# Fitting a helical minibinder to a hydrogenase maturation protease

The surface this binder covers has two parts: a set of loops rich in aspartate, glutamate and asparagine, and a helical stretch bearing tyrosines, lysines and an isoleucine. It belongs to a hydrogenase maturation protease from the Parcubacteria group. The 65-residue binder meets it with two helices and the loop between them.

Target sequence: MKIFVFGNPDLDFDSLPLRILPELKKRLPKINFEIKDPNEEWDFFENELIIIDTVVGIDKPTVFDNLENFSAPPRVSAHDFDAYTNLKYLQKIGKIKKIKIIGIPPKIPEKEAIESAIKIISN

Starting binder: MSREKRIRRIEYYTRRLNNAKKQYFRYIRDYKKGKLDRDDLVEIIRHVIRLAIKLTRLIIEDLLQ

Backbone model:
């Protein structure tokens, strides 16, 4: 299983997914976590894409399983135009068929983010 | 904010802008193939412009330190 992780360690509101990543790798060693830019060309050849992203407007880690729910106001991804645009493009050209987005709120304790993400990924 | 952190933030948005410009050319290619429409092109152009504005603001703020 491969999971893309978006974030910037130098932006407080966007650093949480990257700060929890070392523990996620330790606790879930079978999962291939890759740090990606939302705008880059991803070398991806599978039908399903799983992403961890910072999402503003939620109070706890939340799963979005389609692009319409992810892009719906008032929710705003920290990378909302970057990730949404790239995912919409890949869907339109037929490169991906299933999308799962694990949204992490920007301001929760690291321990809470870790445990919630593990529960989501392991179920 | 330390000078090192400001420089890293500028470098981050420079990379994002460069990637978004490459994304625009991928959109042009697929638009010519009929896989995308004009609204898709408008969306990526707006995104490139937004990133350029953000990067410009960061560079100006660093120069004024």
């Amino acid at each position: 299983m491969k999971i893309f992780v978006f974030g910037n360690p130098d932006l407080d509101f966007d650093s949480l997914p990257l700060r929890i990543l070392p523990e996620l790798k330790k606790r879930l060693p079978k999962i291939n976590f890759e740090i990606k830019d939302p705008n880059e060309e991803w070398d991806f050849f599978e039908n399903e894409l799983i992403i961890i992203d910072t999402v503003v407007g939620i109070d706890k880690p939340t799963v979005f399983d389609n692009l319409e729910n992810f892009s719906a106001p008032p929710r705003v991804s920290a990378h909302d135009f970057d990730a949404y645009t790239n995912l919409k493009y890949l869907q339109k050209i037929g490169k991906i068929k299933k999308i799962k987005i694990i949204g992490i709120p920007p301001k929760i304790p690291e321990k809470e983010a870790i445990e919630s993400a593990i529960k989501i990924i392991s179920n | 904010m330390s000078r090192e952190k400001r420089i890293r933030r500028i470098e981050y948005y420079t990379r994002r802008l460069n990637n978004a410009k490459k994304q625009y050319f991928r959109y042009i290619r697929d638009y010519k193939k009929g896989k995308l429409d004009r609204d898709d092109l408008v969306e990526i152009i707006r995104h490139v412009i937004r990133l350029a504005i953000k990067l410009t603001r960061l560079i100006i703020e660093d120069l004024l330190q």

Every structure and outcome here comes from computational prediction, not from laboratory measurement. Each trial makes replacements in the best binder so far, called the template, and is compared with it.

## Trial 1: D40→E

Binder D40, in the second helix, forms a salt bridge with target K92. In our computational screen, D40→E is predicted to strengthen binding. The longer glutamate keeps that bridge, while binder R16 gains contact with target D37 and P38 and some hydrogen bonds elsewhere disappear. These mixed changes do not clearly explain the gain. This design becomes the template.

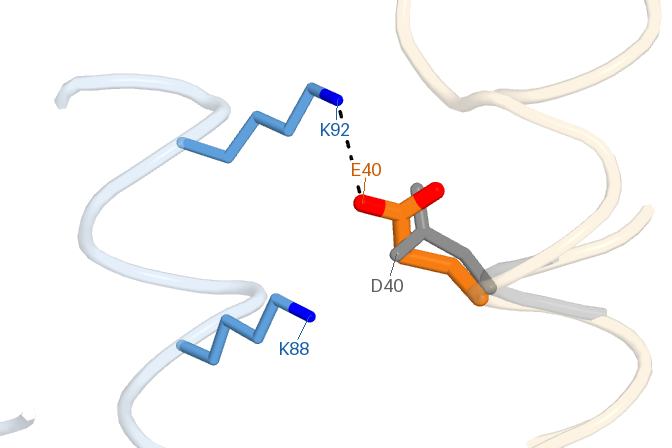
D40→E near target K88 and K92, with the old side chain gray, the new one orange and target residues blue. Here and below, any dashes link polar atoms that lie close in one sampled model; the text goes by what most predictions agree on, which may be fewer bonds.

## Trial 2: R16→L

Binder R16, in the first helix, touches target D37, P38 and N39 and forms a salt bridge with D82. Introducing R16→L greatly decreases predicted affinity. The model can no longer place the binder reliably. This acidic patch probably needs a long, positively charged side chain, and leucine offers neither the reach nor the charge.

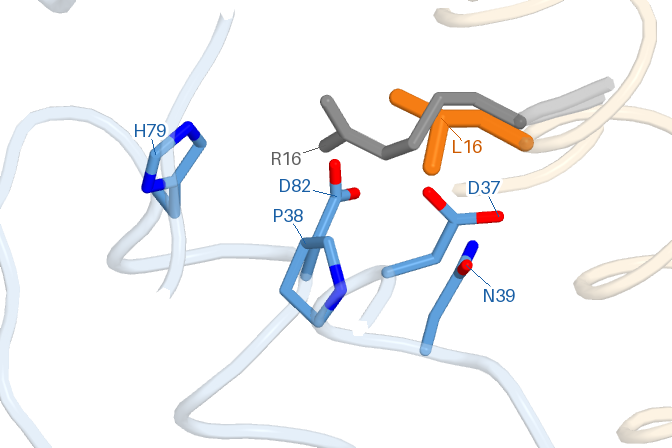
R16→L with target D37, P38, N39 and D82.

## Trial 3: R8→K + K35→R

Binder R8, in the first helix, forms a salt bridge with target D10, while binder K35, in the loop, just grazes target K92. In a word, the prediction for this pair is worse, and by a wide margin. No dependable binding arrangement emerges. Both replacements preserve charge, so side-chain shape may matter, but neither can be singled out.

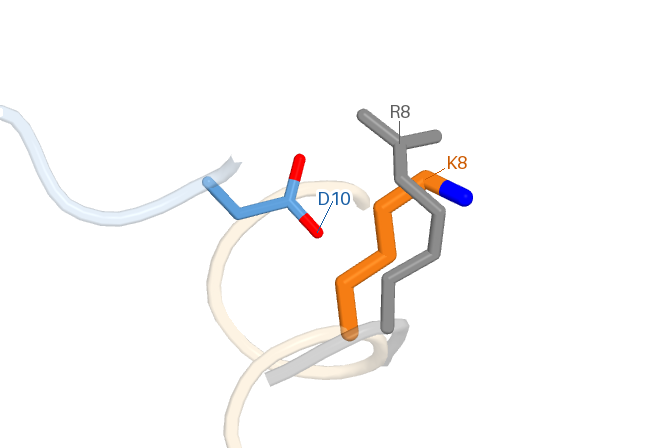
R8→K beside target D10.

## Trial 4: Y27→R + R50→L

Binder Y27, in the first helix, lies against target T85 and Y89 and hydrogen-bonds to the T85 backbone. Binder R50, in the second, touches target F81. Y27→R + R50→L is expected to lower affinity sharply. The binder's placement becomes uncertain. Arginine may be unwelcome near the target's helical lysines, though the change at 50 could also be responsible.

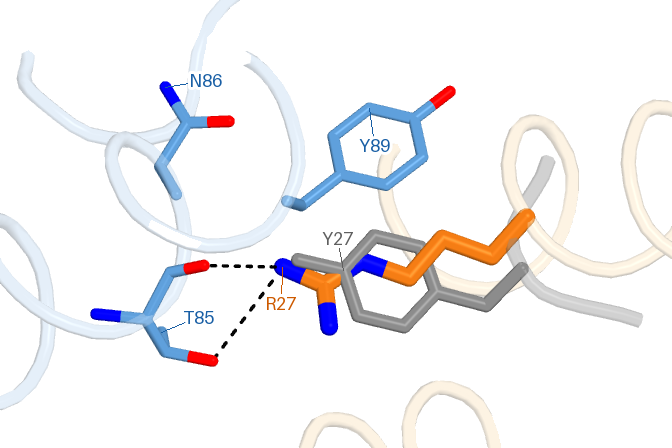
Y27→R with target T85, N86 and Y89.

## Trial 5: Y12→W + Y27→T

Binder Y12, in the first helix, rests on target N8 and L11, and binder Y27 on target T85 and Y89. With Y12→W + Y27→T, predicted affinity falls steeply. The model settles on no trustworthy complex. Tryptophan could crowd the loop, or threonine could be too short to cover Y89.

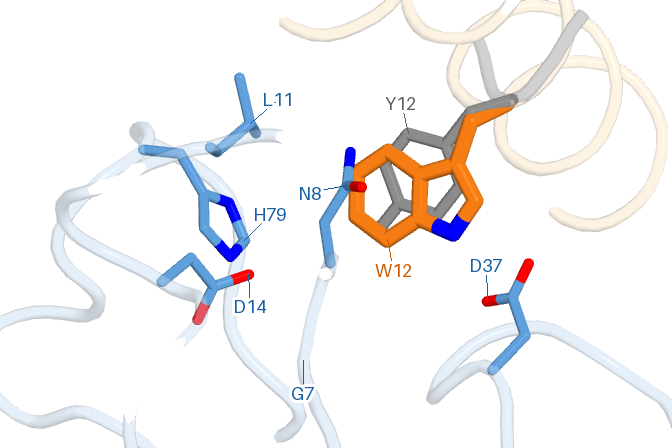
Y12→W among target residues including N8, L11 and D14.

## Trial 6: R9→Q + Y27→M

Binder R9, in the first helix, touches target L11 and hydrogen-bonds to the D10 backbone, while binder Y27 again starts against target T85 and Y89. Predicted binding, given R9→Q + Y27→M, rises substantially.

Q9 stays against target D10 and L11 and adds a hydrogen bond to N8. M27 keeps the Y89 contact without the bond to T85. Elsewhere, binder R16 takes over the salt bridge to target D37 from binder R15. Flexible, nonpolar methionine plausibly fits the aromatic ring well, but the credit belongs to the pair. Both replacements enter the template.

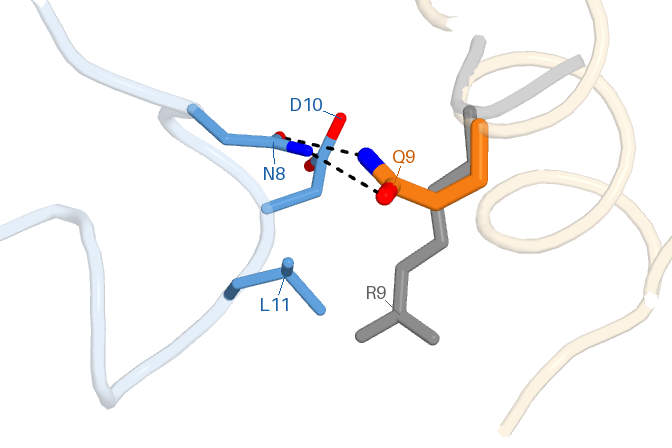
R9→Q with target N8, D10 and L11.

## Trial 7: R26→K + L36→F

Binder R26, in the first helix, hydrogen-bonds to the backbone of target N39 and touches E41. Binder L36, in the loop, nestles against target Y89, K92 and I93. The screen predicts that R26→K + L36→F weakens binding considerably. K26 forms a salt bridge with E41 but gives up the backbone bond, and F36 loses I93. Binder D30 also leaves I93, suggesting a poorer fit along the target's helical stretch.

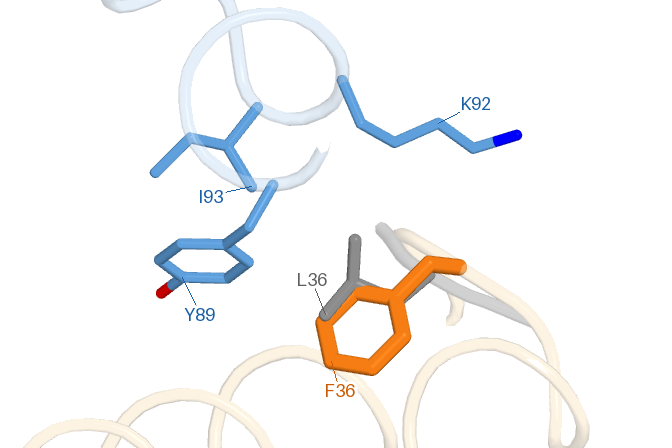
L36→F with target Y89, K92 and I93.

## Trial 8: R8→N + L51→N

Binder R8 pairs with target D10, and binder L51, in the second helix, only brushes target N39. Introducing R8→N + L51→N decreases predicted affinity markedly. N8 of the binder hardly reaches D10, and N51 makes only faint contact with target D80 and D82. The lost salt bridge is a likely cost, and replacing a leucine may also disturb packing between the binder's helices.

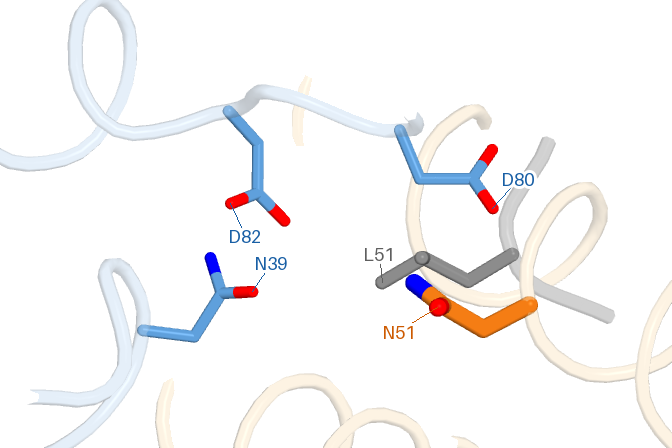
L51→N with target N39, D80 and D82.

## Trial 9: R8→F + Q9→A

Binder R8 bridges to target D10, while binder Q9 hydrogen-bonds to target N8 and touches D10 and L11. The one-word forecast for this pair is worse. F8 lies against D10 without a charge to offer, and A9 scarcely meets L11. Binder Y12 and Y13 gain contact with L11, apparently too little to make up for the lost polar interactions.

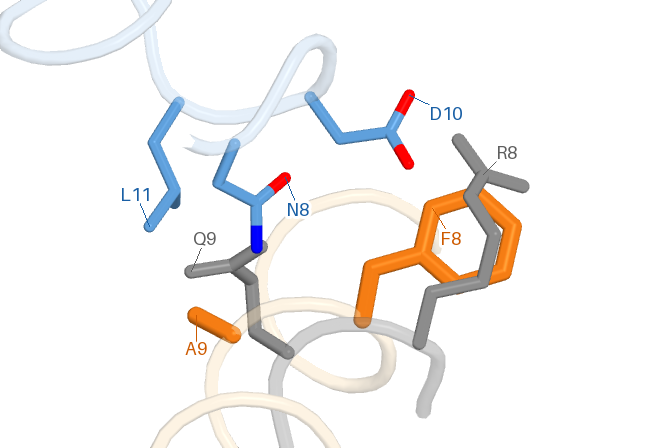
R8→F + Q9→A with target N8, D10 and L11.

## Trial 10: Q23→A

Binder Q23, in the first helix, hydrogen-bonds to target N39 and the T85 backbone and touches N86. Q23→A is expected to lower affinity greatly. Alanine makes only glancing contact with N39 and N86, and binder R16 loses its own bond to N39. Glutamine seems to tie the target's loops and helical stretch together through an amide that a methyl group cannot imitate.

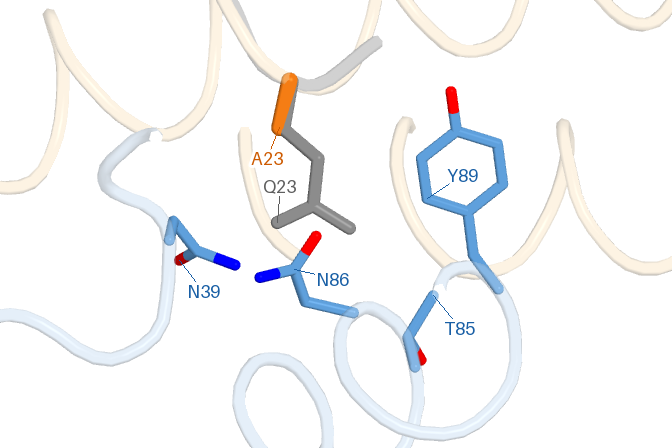
Q23→A with target N39, T85, N86 and Y89.

## Trial 11: R8→Q + M27→V

Binder R8 forms its salt bridge with target D10, and binder M27 leans on target Y89. Once the binder carries R8→Q + M27→V, its computed affinity falls far. No convincing docked arrangement remains. Glutamine removes a charge, and valine is short and less suited to a helix, so either could contribute.

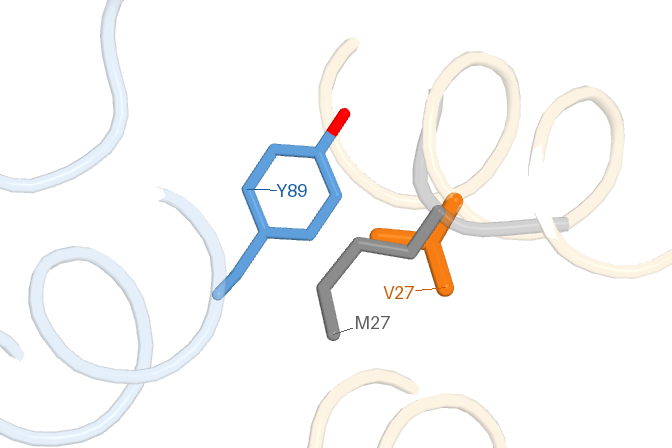
M27→V beside target Y89.

## Trial 12: Q23→T + L36→Y

Binder Q23 links target N39 and T85, and binder L36 covers target Y89, K92 and I93. Modelled binding, given Q23→T + L36→Y, drops sharply. T23 bonds to the N39 backbone but loses T85 and N86, while Y36 keeps only Y89. Threonine is probably too short to span the site, and tyrosine may fit the leucine's niche poorly.

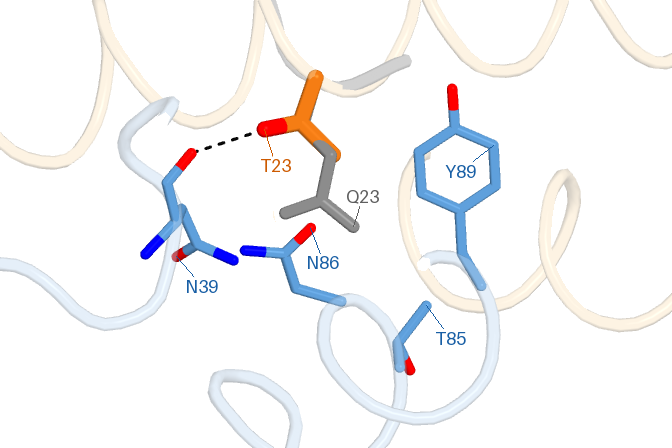
Q23→T with target N39, T85, N86 and Y89.

## Trial 13: A20→N

Binder A20, in the first helix, sits against target N39. In the screen, A20→N is predicted to weaken binding greatly. N20 adds a hydrogen bond to N39, but binder H47 loses its bond to that residue and bonds to target T85 instead. The larger side chain likely disrupts an existing network, so a new hydrogen bond need not be a net gain.

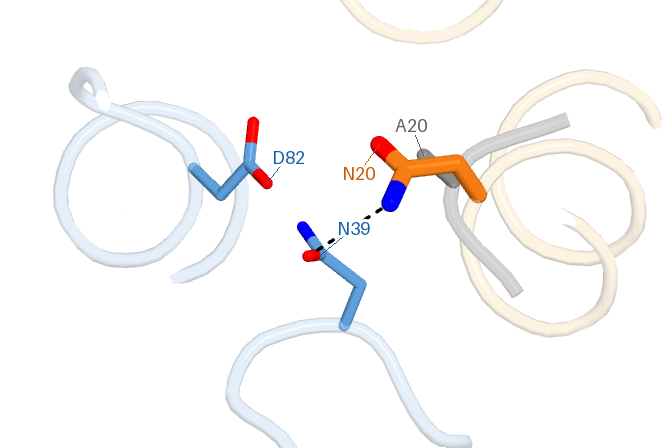
A20→N with target N39 and D82.

## Trial 14: Q23→M + L36→I

Binder Q23 hydrogen-bonds to target N39 and T85, and binder L36 touches target Y89, K92 and I93. Introducing Q23→M + L36→I strongly decreases expected affinity. M23 contacts N39, T85, N86 and Y89 but forms no hydrogen bonds, and I36 loses I93. Together with the alanine and threonine variants, this suggests that position 23 needs both length and polarity, although I36 may share the blame.

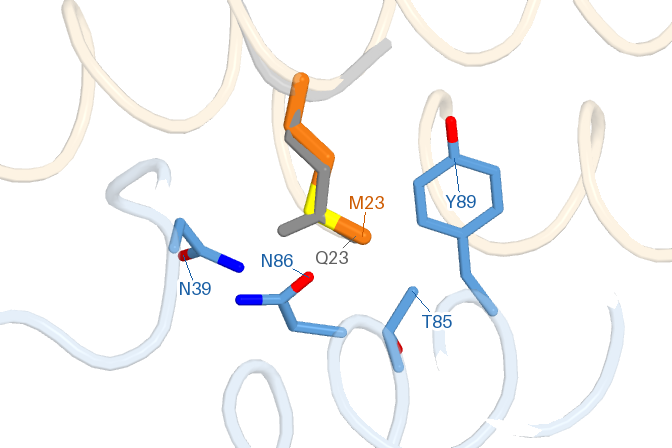
Q23→M with target N39, T85, N86 and Y89.

## Trial 15: Q9→K + K35→E

Binder Q9 bonds to target N8 and touches D10 and L11, while binder K35 rests on target I93. Summed up in a word, the prediction is neutral. K9 keeps D10 and L11 but loses the bond to N8, and E35 only skims K92 and I93. Both positions may be tolerant, or the effects may cancel. The template stays as it is.

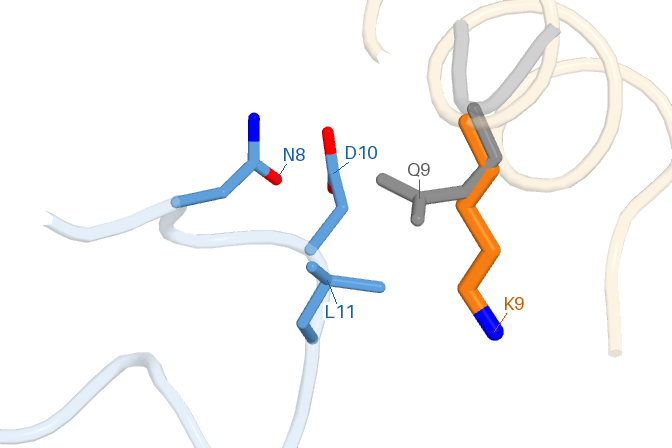
Q9→K with target N8, D10 and L11.

## Trial 16: R16→N + M27→E

Binder R16 forms salt bridges with target D37 and D82 and a hydrogen bond with N39, while binder M27 covers target Y89. R16→N + M27→E is expected to lower affinity severely. The model cannot position this variant with confidence. As with leucine, losing the arginine probably leaves the aspartates without a partner, and glutamate may be a poor match for the tyrosine ring.

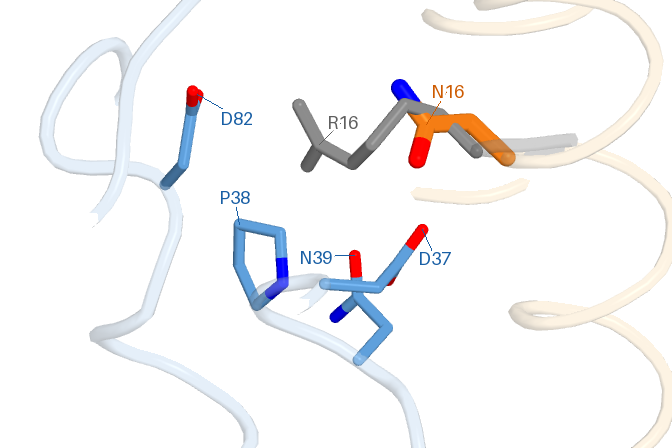
R16→N with target D37, P38, N39 and D82, shown with the variant laid onto the earlier design's pose.

## Trial 17: L36→E + E40→T

Binder L36 lies against target Y89, K92 and I93, and binder E40 forms a salt bridge with K92. Through L36→E + E40→T, predicted affinity falls a long way. The complex has no reliable geometry. Moving the negative charge from 40 to 36 likely sacrifices both a nonpolar contact and a well-placed salt bridge.

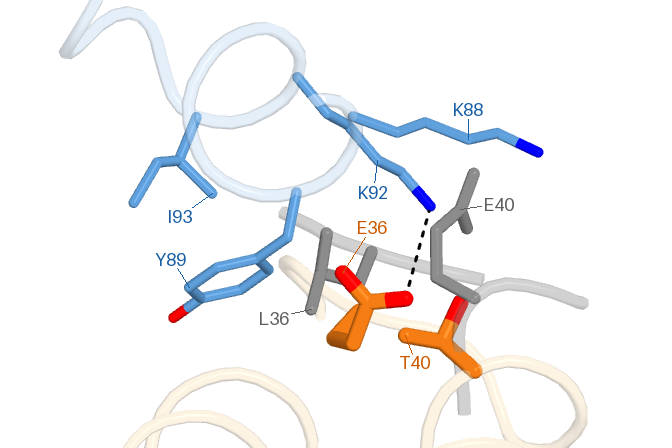
L36→E + E40→T with target K88, Y89, K92 and I93.

## Trial 18: E40→D + R46→W

Binder E40 pairs with target K92, while binder R46, also in the second helix, has no lasting target contact. Predicted binding, given E40→D + R46→W, rises. D40 keeps the salt bridge, and W46 makes no consistent contact either, so the contacts do not explain the gain. This reverses trial 1 in a different background, suggesting that either acid can serve at 40. Both replacements enter the template.

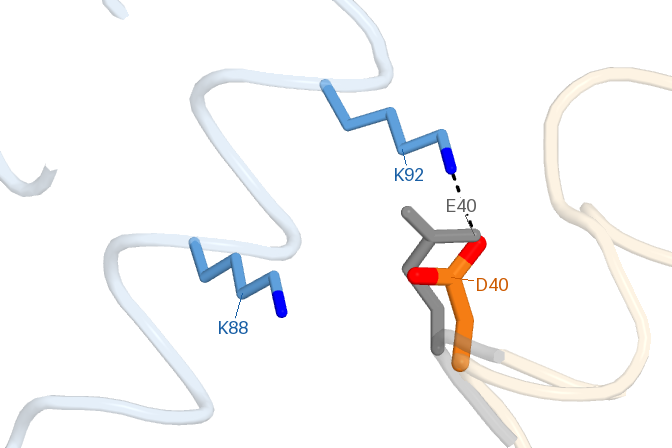
E40→D with target K88 and K92.

## Trial 19: D37→S

Binder D37, in the loop, forms a salt bridge with target K92. The screen predicts that D37→S leaves binding about unchanged. Serine hardly touches K92, while binder W46 gains contact with target P73 and P74. Those contacts may compensate, or binder D40 may be partner enough for the lysine. The replacement is not kept.

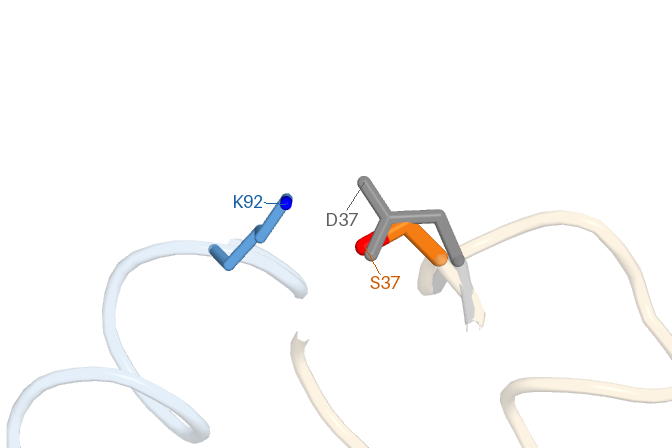
D37→S beside target K92.

## What this target wants from a binder

The best design is the template from trial 18, which differs from the start by R9→Q + Y27→M + R46→W. Its interface is modelled with confidence, and it is predicted to bind far better than the starting binder.

Final binder: MSREKRIRQIEYYTRRLNNAKKQYFRMIRDYKKGKLDRDDLVEIIWHVIRLAIKLTRLIIEDLLQ

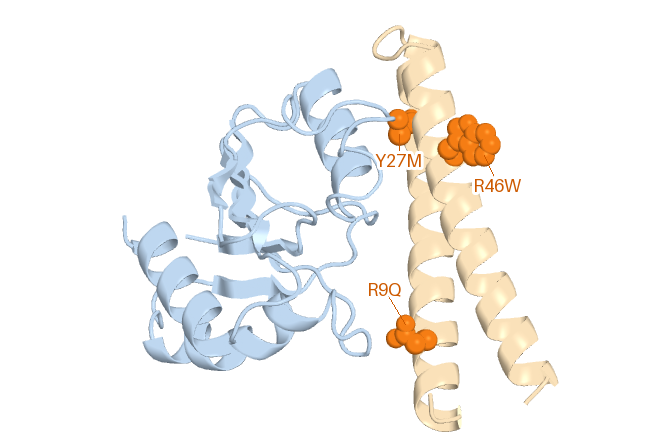
The final complex, with the target pale blue, the binder pale orange and side chains that differ from the start as orange spheres.

Against the target's loops, the predictions favor arginine at binder position 16 to reach target D37 and D82, a small alanine at 20 beside target N39, and glutamine at 23 to bond with N39. Single replacements support each of these. Arginine at 8, facing target D10, also looks preferred, although it is only ever changed alongside another residue.

Against the helical stretch, they favor methionine at binder position 27 on target Y89, leucine at 36 against Y89, K92 and I93, and an acid at 40 for K92. The evidence for 27 and 36 comes from paired replacements. Binder positions 9, 35 and 37 appear more forgiving.

The predictions argue against removing the arginines that face the target's aspartates, enlarging position 20, or making 23 short or nonpolar. They also disfavor, less certainly, short or charged side chains at 27 and aromatic, beta-branched or acidic ones at 36.